Engineer: A phenylalanine sits at the end of the last helix of this target, an Imm26 family immunity protein from Flavobacteriaceae. Our binder is a nanobody, numbered sequentially along its chain rather than by an antibody scheme.

The target is MKGNDNYKGILKAGDIFCIPLFIDPKEKATKSYTRVKYPEDKQYAFGRFIEDRAGGGVLVEVFEKTMTLKDYNQDLVKESGRLFPPVTTSGLEFTKKRWRLVSSDQDYDKINDSDYKQINLVIGTYDDLRVKNLYANKETEISEKEAEQYEAWKVWQPNQLEKRIIKELFVN

The starting nanobody is DVQLVESGGGLVQPGGSLRLSCAASESTISGDIIAWYRQGPGEQRELVAVIYSDGSADYADSVKGRFTISRDNAKNMVYLLMSNLRPEDTAVYYCNRLLQGPWGQGTQVTVSS

The predicted pose of the binder on its target:
């Protein structure tokens, strides 16, 4: 199955969205964030929508740089690089308006801008581990040790992905 | 934004313990993600621990198993219990809402024999 460069008319490939790490997802906001005010003077994390893989999740990448919305600069965010390899997540936080579009890139090309040829996701468990290259649309058997270098193809729940982002803020 | 106030630092011998406090007087922090940071001499400020609104926590690898972050929402307080302290834990410790400024004065922790 090939990815779709559009998600429910909400996102287009290359769109950058803000992630309000300072708003705990467990506090009282159970259905929608539409009425929640997003302050422009607080620090946000940022991600880019790459493609929708339907039941395989929404493929995104998360950037290293945090910024206020007041000072937001799309180029500084994109040039900062990734916190971790691209992952699939639920589209729920886009529809709930927790993760919000901040800019679009009409010249976005996933091969060049997201290194799409190098996106590999691990499928399976134990003695049936495979890596799928999304560009080649090919699965190859791998060992458990080899699999450690790649992301697992699992659909991260948005609050779990936000906690992963927070964990990457620790200096090791 | 009202900054949070740190206290409880001091001089302690290696292997000792201290409890730091983080207080908010004019705003409720029960719904916030609160973090402790530290800055050693000539170093960049680093994230040490975070506590989520549900009381779960995450830690830097360098302090896992020795430090415990906790919260008391009724008192509008967050604490950092530091145990088995080492000289490399010497720093000014700051608390704040995650990723947010401004910074307070911090509280000095010095671990020395």
């Amino acid at each position: 199955m090939k990815g779709n460069d559009n998600y429910k008319g909400i996102l287009k490939a290359g769109d950058i969205f803000c992630i309000p790490l300072f708003i705990d997802p467990k506090e009282k906001a159970t259905k929608s964030y539409t009425r929640v005010k997003y302050p422009e003077d607080k620090q946000y994390a940022f991600g880019r929508f790459i493609e929708d893989r339907a039941g395989g999740g929404v493929l995104v990448e998360v950037f290293e740089k945090t910024m206020t919305l007041k000072d937001y600069n799309q180029d500084l965010v994109k040039e900062s690089g990734r916190l971790f390899p691209p992952v699939t997540t639920s589209g729920l936080e886009f529809t709930k308006k927790r993760w919000r579009l901040v800019s679009s890139d009409q010249d976005y090309d996933k091969i060049n801008d997201s290194d799409y040829k190098q996106i590999n996701l691990v499928i399976g468990t134990y003695d049936d581990l495979r890596v799928k290259n999304l560009y080649a649309n090919k699965e190859t058997e791998i060992s458990e040790k080899e699999a450690e270098q790649y992301e697992a193809w699992k659909v991260w729940q948005p609050n779990q992905l936000e906690k992963r982002i927070i964990k990457e803020l620790f200096v090791n | 934004d009202v900054q949070l106030v740190e206290s409880g630092g001091g001089l302690v011998q290696p292997g000792g313990s201290l409890r730091l406090s983080c207080a908010a007087s004019e705003s409720t922090i029960s719904g916030d993600i609160i973090a402790w940071y530290r800055q050693g001499p000539g170093e960049q400020r680093e994230l040490v621990a975070v506590i989520y609104s549900d009381g779960s926590a995450d830690y830097a690898d360098s302090v896992k198993g020795r430090f415990t972050i906790s919260r008391d929402n009724a008192k509008n307080m967050v604490y950092l219990l530091m145990s088995n302290l080492r000289p490399e834990d010497t720093a000014v410790y700051y608390c704040n809402r995650l990723l947010q400024g401004p910074w307070g004065q911090g509280t000095q922790v010095t671990v020395s024999s």

Analyst: That is the target's F170, on a helix with K163, I166 and K167, near a loop carrying D24, P25 and K26. The binder meets them mainly through its CDRs. Every structure and outcome here is computed, and nothing is measured.

Engineer: Does G31->D + Y52->F + D58->Y hold the target more firmly than the starting design?

Analyst: Yes, more firmly by prediction, so it becomes the incumbent. In CDR1, G31 only grazes the target, whereas D31 forms a salt bridge with target K26. In CDR2, F52 keeps the tyrosine's contacts with target K163 and I166 and adds P25. Y58 gives up a salt bridge to target K167 and contact with F170 to lie against K163, K167 and V171. The pose shifts, and no single replacement can take the credit.

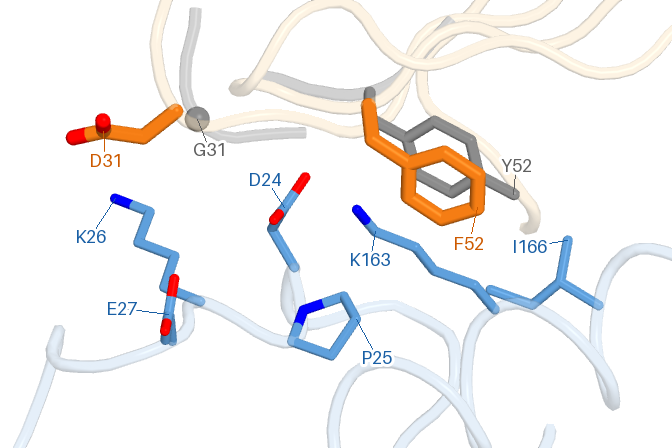
Y52->F and G31->D near target D24, P25, K26 and I166, with old side chains gray, new ones orange and target residues blue. These views use one predicted model apiece and draw its polar contacts as dashes; a bond that most other predictions lack is treated as absent in the text.

Engineer: After F52->L, how does the binder compare with the incumbent?

Analyst: It is predicted to bind far worse. Leucine keeps target K163 but loses P25 and I166, and the pose moves. The larger, flat ring probably spans the gap between loop and helix in a way leucine cannot.

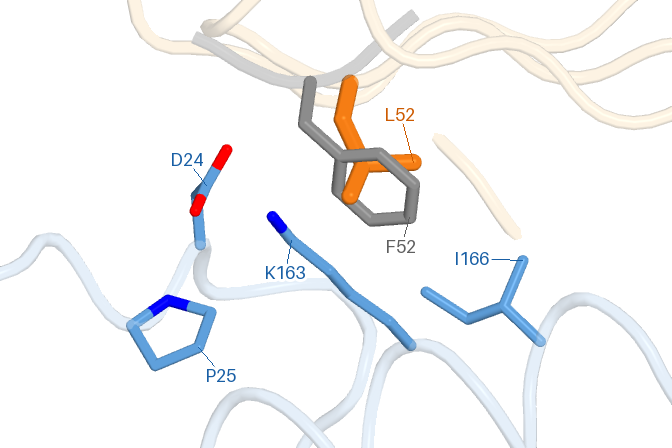
F52->L with target D24, P25, K163 and I166.

Engineer: Does D32->F in CDR1 sacrifice binding strength?

Analyst: Yes, predicted strength falls. The aspartate only brushes target D24, and the ring only brushes E27. Meanwhile, binder D31 loses its salt bridge to K26 and F52 leaves P25, so the added bulk may disturb its neighbours while gaining little itself.

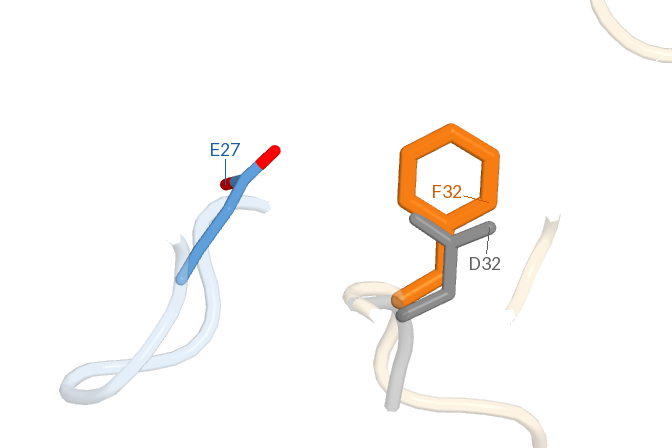
D32->F beside target E27.

Engineer: What does L98->I in CDR3 do to binding?

Analyst: Modelled binding weakens. The side chain trades target I166 for F22 and F170, and binder F52 loses P25. Both residues are equally large and hydrophobic, so branching nearer the backbone may simply fit less well.

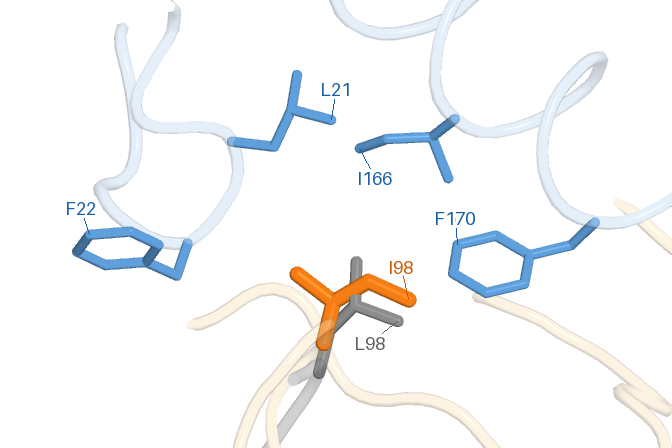
L98->I among target L21, F22, I166 and F170.

Engineer: Does D31->W + F52->D + Y58->D give a firmer hold?

Analyst: No, the predicted hold is far weaker, with no reliable pose to inspect. The replacements remove the acid facing target K26 and both rings resting on the helix. A charge next to P25 and I166 could be costly, but the three effects cannot be separated.

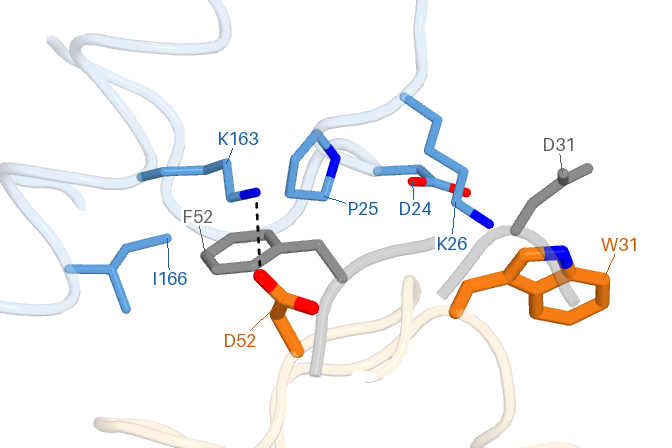
F52->D and D31->W with target P25, K26, K163 and I166.

Engineer: How does Y58->S compare with the incumbent?

Analyst: It is expected to bind far worse. Tyrosine covers target K163, K167 and V171, while serine touches only F170, in a shifted pose. Serine is probably too short to lie along the lysines.

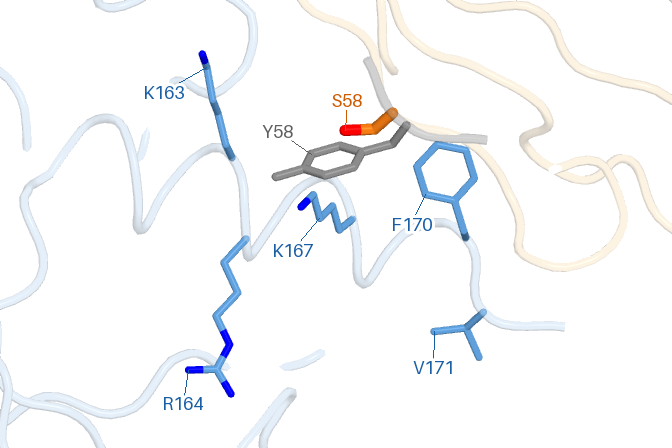
Y58->S with target K163, K167, F170 and V171.

Engineer: Is any strength lost with S53->T in CDR2?

Analyst: Yes, a great deal in the prediction. Threonine keeps both the backbone and side-chain hydrogen bonds to target D24 and also presses against it. But the pose shifts: binder F52 loses P25, and binder D54 and Y58 lose their salt bridge and packing, respectively, with K163. The extra methyl seems to crowd a tight spot.

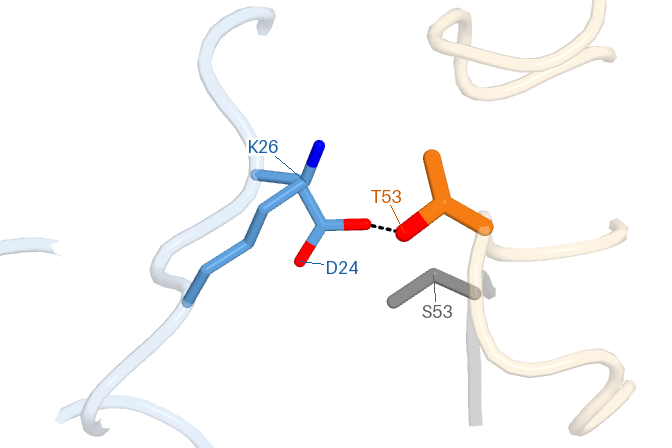
S53->T beside target D24 and K26.

Engineer: What follows from Y58->Q?

Analyst: Predicted binding is about unchanged, and the incumbent stays. Glutamine gives up the ring's packing on target K163 and V171, but hydrogen-bonds to the backbone of K163 and K167 and rests against K167 and F170. A ring is apparently optional here if the side chain can reach the helix and engage it another way.

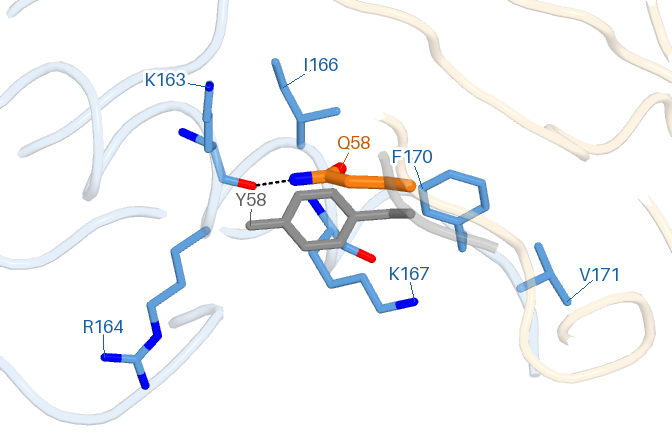
Y58->Q with target K163, K167, F170 and V171.

Engineer: Would F52->I grip the target more tightly?

Analyst: No, the computed grip is much looser. Isoleucine keeps target K163 and I166 but misses P25. As the pose moves, binder I33 loses its packing on D24, and S53 its backbone hydrogen bond there. Together with the leucine result, this suggests that hydrophobicity cannot substitute for the ring's shape.

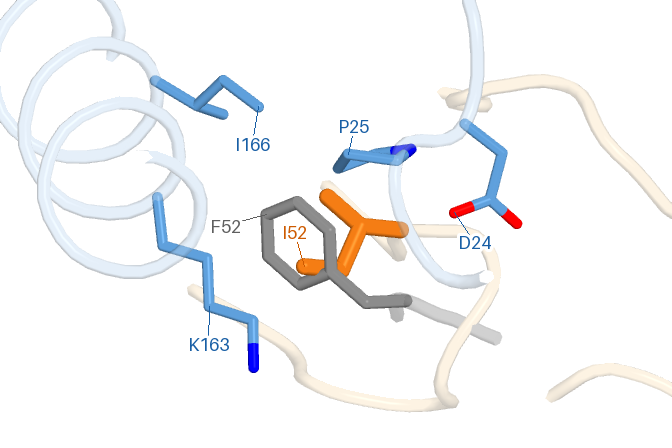
F52->I with target D24, P25, K163 and I166.

Engineer: Where does V50->K + L98->E + Q100->N leave the binder?

Analyst: Far below the incumbent in predicted binding, and without a trustworthy pose. In the incumbent, V50 grazes target V171, L98 rests on I166, and Q100 touches F22 and hydrogen-bonds to K42. Two new charges beside hydrophobic residues are a plausible cause, though the shorter amide may contribute.

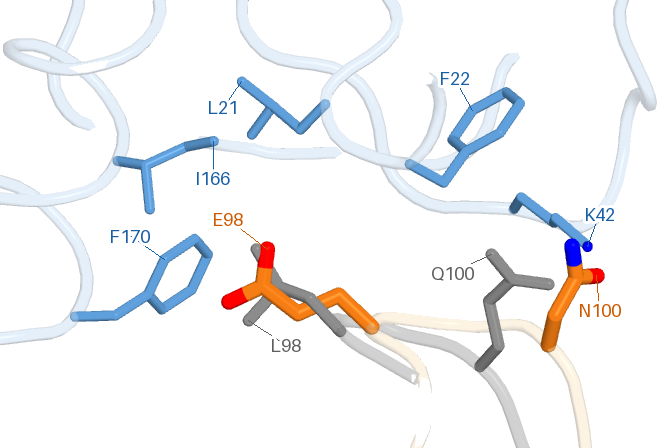
L98->E and Q100->N, laid onto the earlier design's pose, with target F22, K42, I166 and F170.

Engineer: Does S53->G cost any strength?

Analyst: No, predicted strength improves, and this is the new incumbent. Glycine loses the side-chain hydrogen bond to target D24 and keeps the backbone one. The contacts alone do not explain the gain. Since glycine beats serine and serine beats threonine, extra room or backbone freedom may matter more than the hydroxyl.

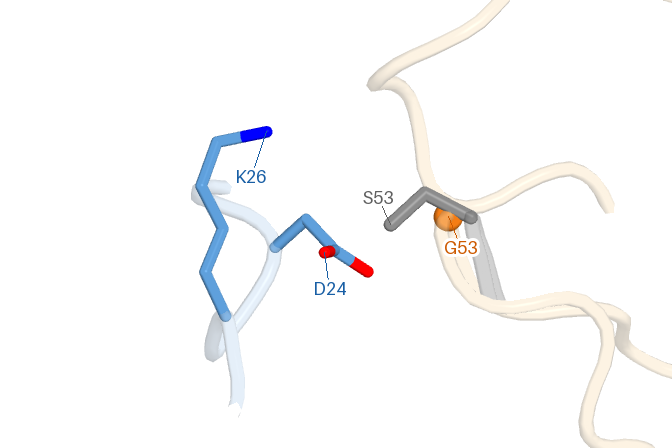
S53->G beside target D24 and K26.

Engineer: What is the effect of D31->N + F52->Y + S56->Q?

Analyst: Binding is predicted to become much weaker. N31 turns the salt bridge with target K26 into a hydrogen bond. Y52 keeps P25 and K163 but trades I166 for D24. Q56, in CDR2, keeps serine's hydrogen bond to K163 and adds packing, while binder D54 loses its salt bridge there. Losing two charge pairs may matter, but the blame cannot be divided.

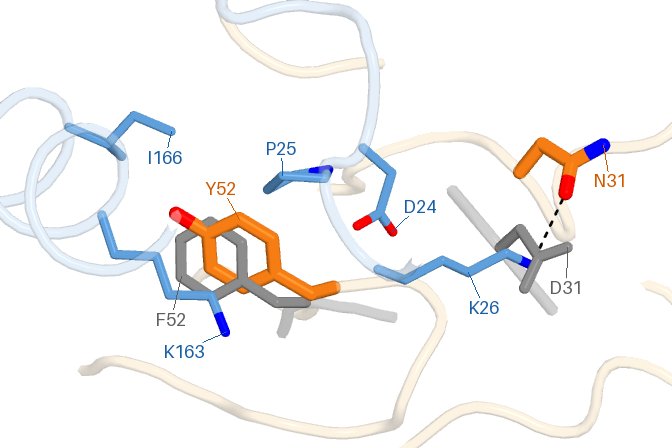
F52->Y and D31->N with target D24, P25, K26 and I166.

Engineer: Is the target held more firmly with V50->L in CDR2?

Analyst: Yes, in the model, and this design takes over as incumbent. Valine hardly reaches target V171, whereas leucine packs against it. The extra carbon probably fills a hydrophobic gap, outweighing the loss of a hydrogen bond from binder D61 to target N172.

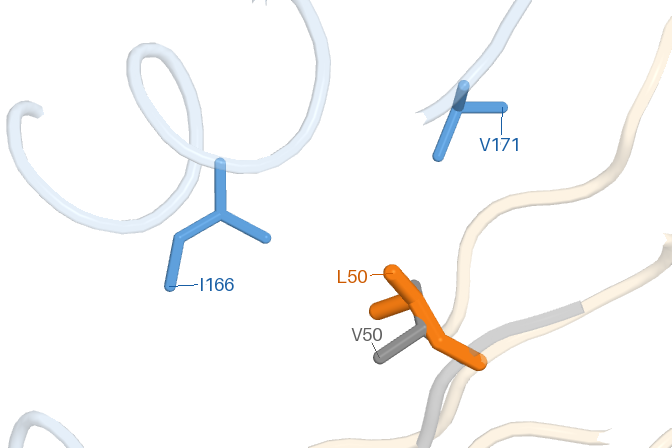
V50->L with target I166 and V171.

Engineer: How does the binder fare after D31->V?

Analyst: Its predicted binding is worse. Valine cannot pair with target K26 and only skims D24, and binder Q100 also loses its hydrogen bond to K42. This single replacement supports a role for the acid at position 31.

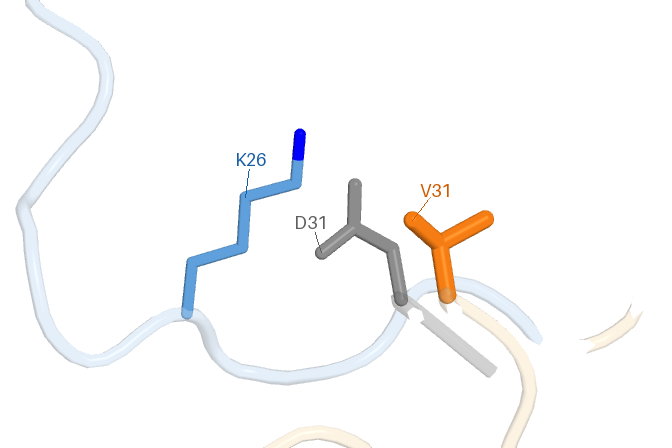
D31->V beside target K26.

Engineer: Does I33->R + Y58->K + Q100->V give up strength?

Analyst: Yes, the predicted loss is large, and no dependable pose emerges. Arginine replaces CDR1's hydrophobic contact with target D24 and P25, lysine brings positive charge to a spot beside K163 and K167, and valine cannot make glutamine's side-chain hydrogen bond to K42. Any of these could be responsible.

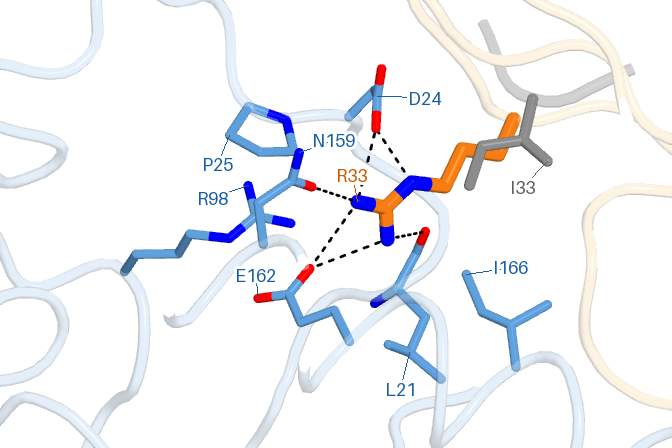
I33->R with target L21, D24, P25 and I166.

Engineer: What happens to binding with I33->V + L50->M + F52->L?

Analyst: It is computed to weaken sharply, and the pose is too uncertain to read. All three stay hydrophobic, but they alter the side chains covering target D24, P25, V171, K163 and I166. F52->L is very damaging alone in an earlier design, so this says little about the other two.

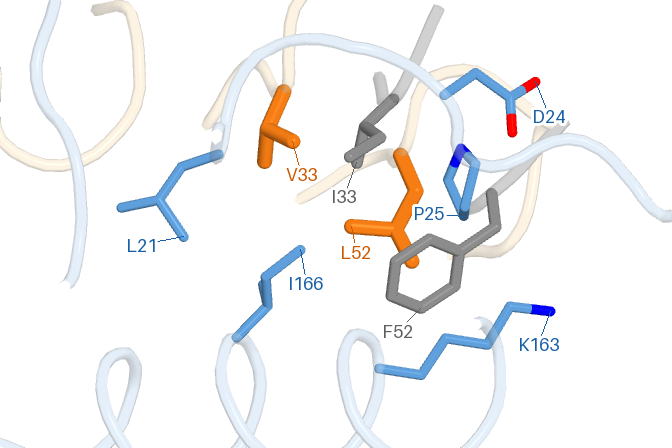
F52->L and I33->V with target D24, P25, K163 and I166.

Engineer: Which design is best overall?

Analyst: The one carrying G31->D + V50->L + Y52->F + S53->G + D58->Y. It is predicted to bind far better than the start, with a confidently modelled interface.

Its sequence is DVQLVESGGGLVQPGGSLRLSCAASESTISDDIIAWYRQGPGEQRELVALIFGDGSAYYADSVKGRFTISRDNAKNMVYLLMSNLRPEDTAVYYCNRLLQGPWGQGTQVTVSS

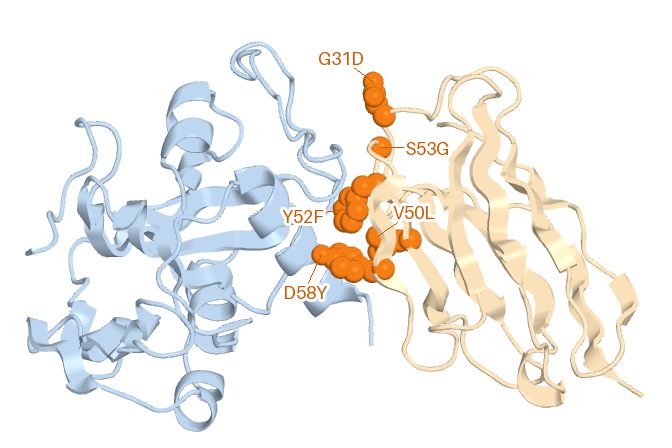
The whole final complex, with the target pale blue, the binder pale orange and side chains that differ from the start as orange spheres.

Engineer: What does this target want from a binder?

Analyst: The predictions favor a binder whose CDR2 bridges the loop and the helix. That means phenylalanine at 52 across target P25, K163 and I166, and glycine at 53 with its backbone bonded to D24. They favor leucine at 50 against V171, and a long side chain at 58, tyrosine or glutamine, along the helix. An acid at 31 suits target K26, and leucine at 98 suits the patch around I166 and F170.

The modelled interface also uses binder I33 on target D24 and P25, D54 and S56 on K163, L99 on L21 and F170, and Q100 on F22 and K42, though none is tested alone.

The predictions argue against leucine or isoleucine at 52, threonine at 53, serine at 58, isoleucine at 98, valine at 31 and phenylalanine at 32. They also discourage new charges at the hydrophobic contacts, although that evidence comes only from combined replacements.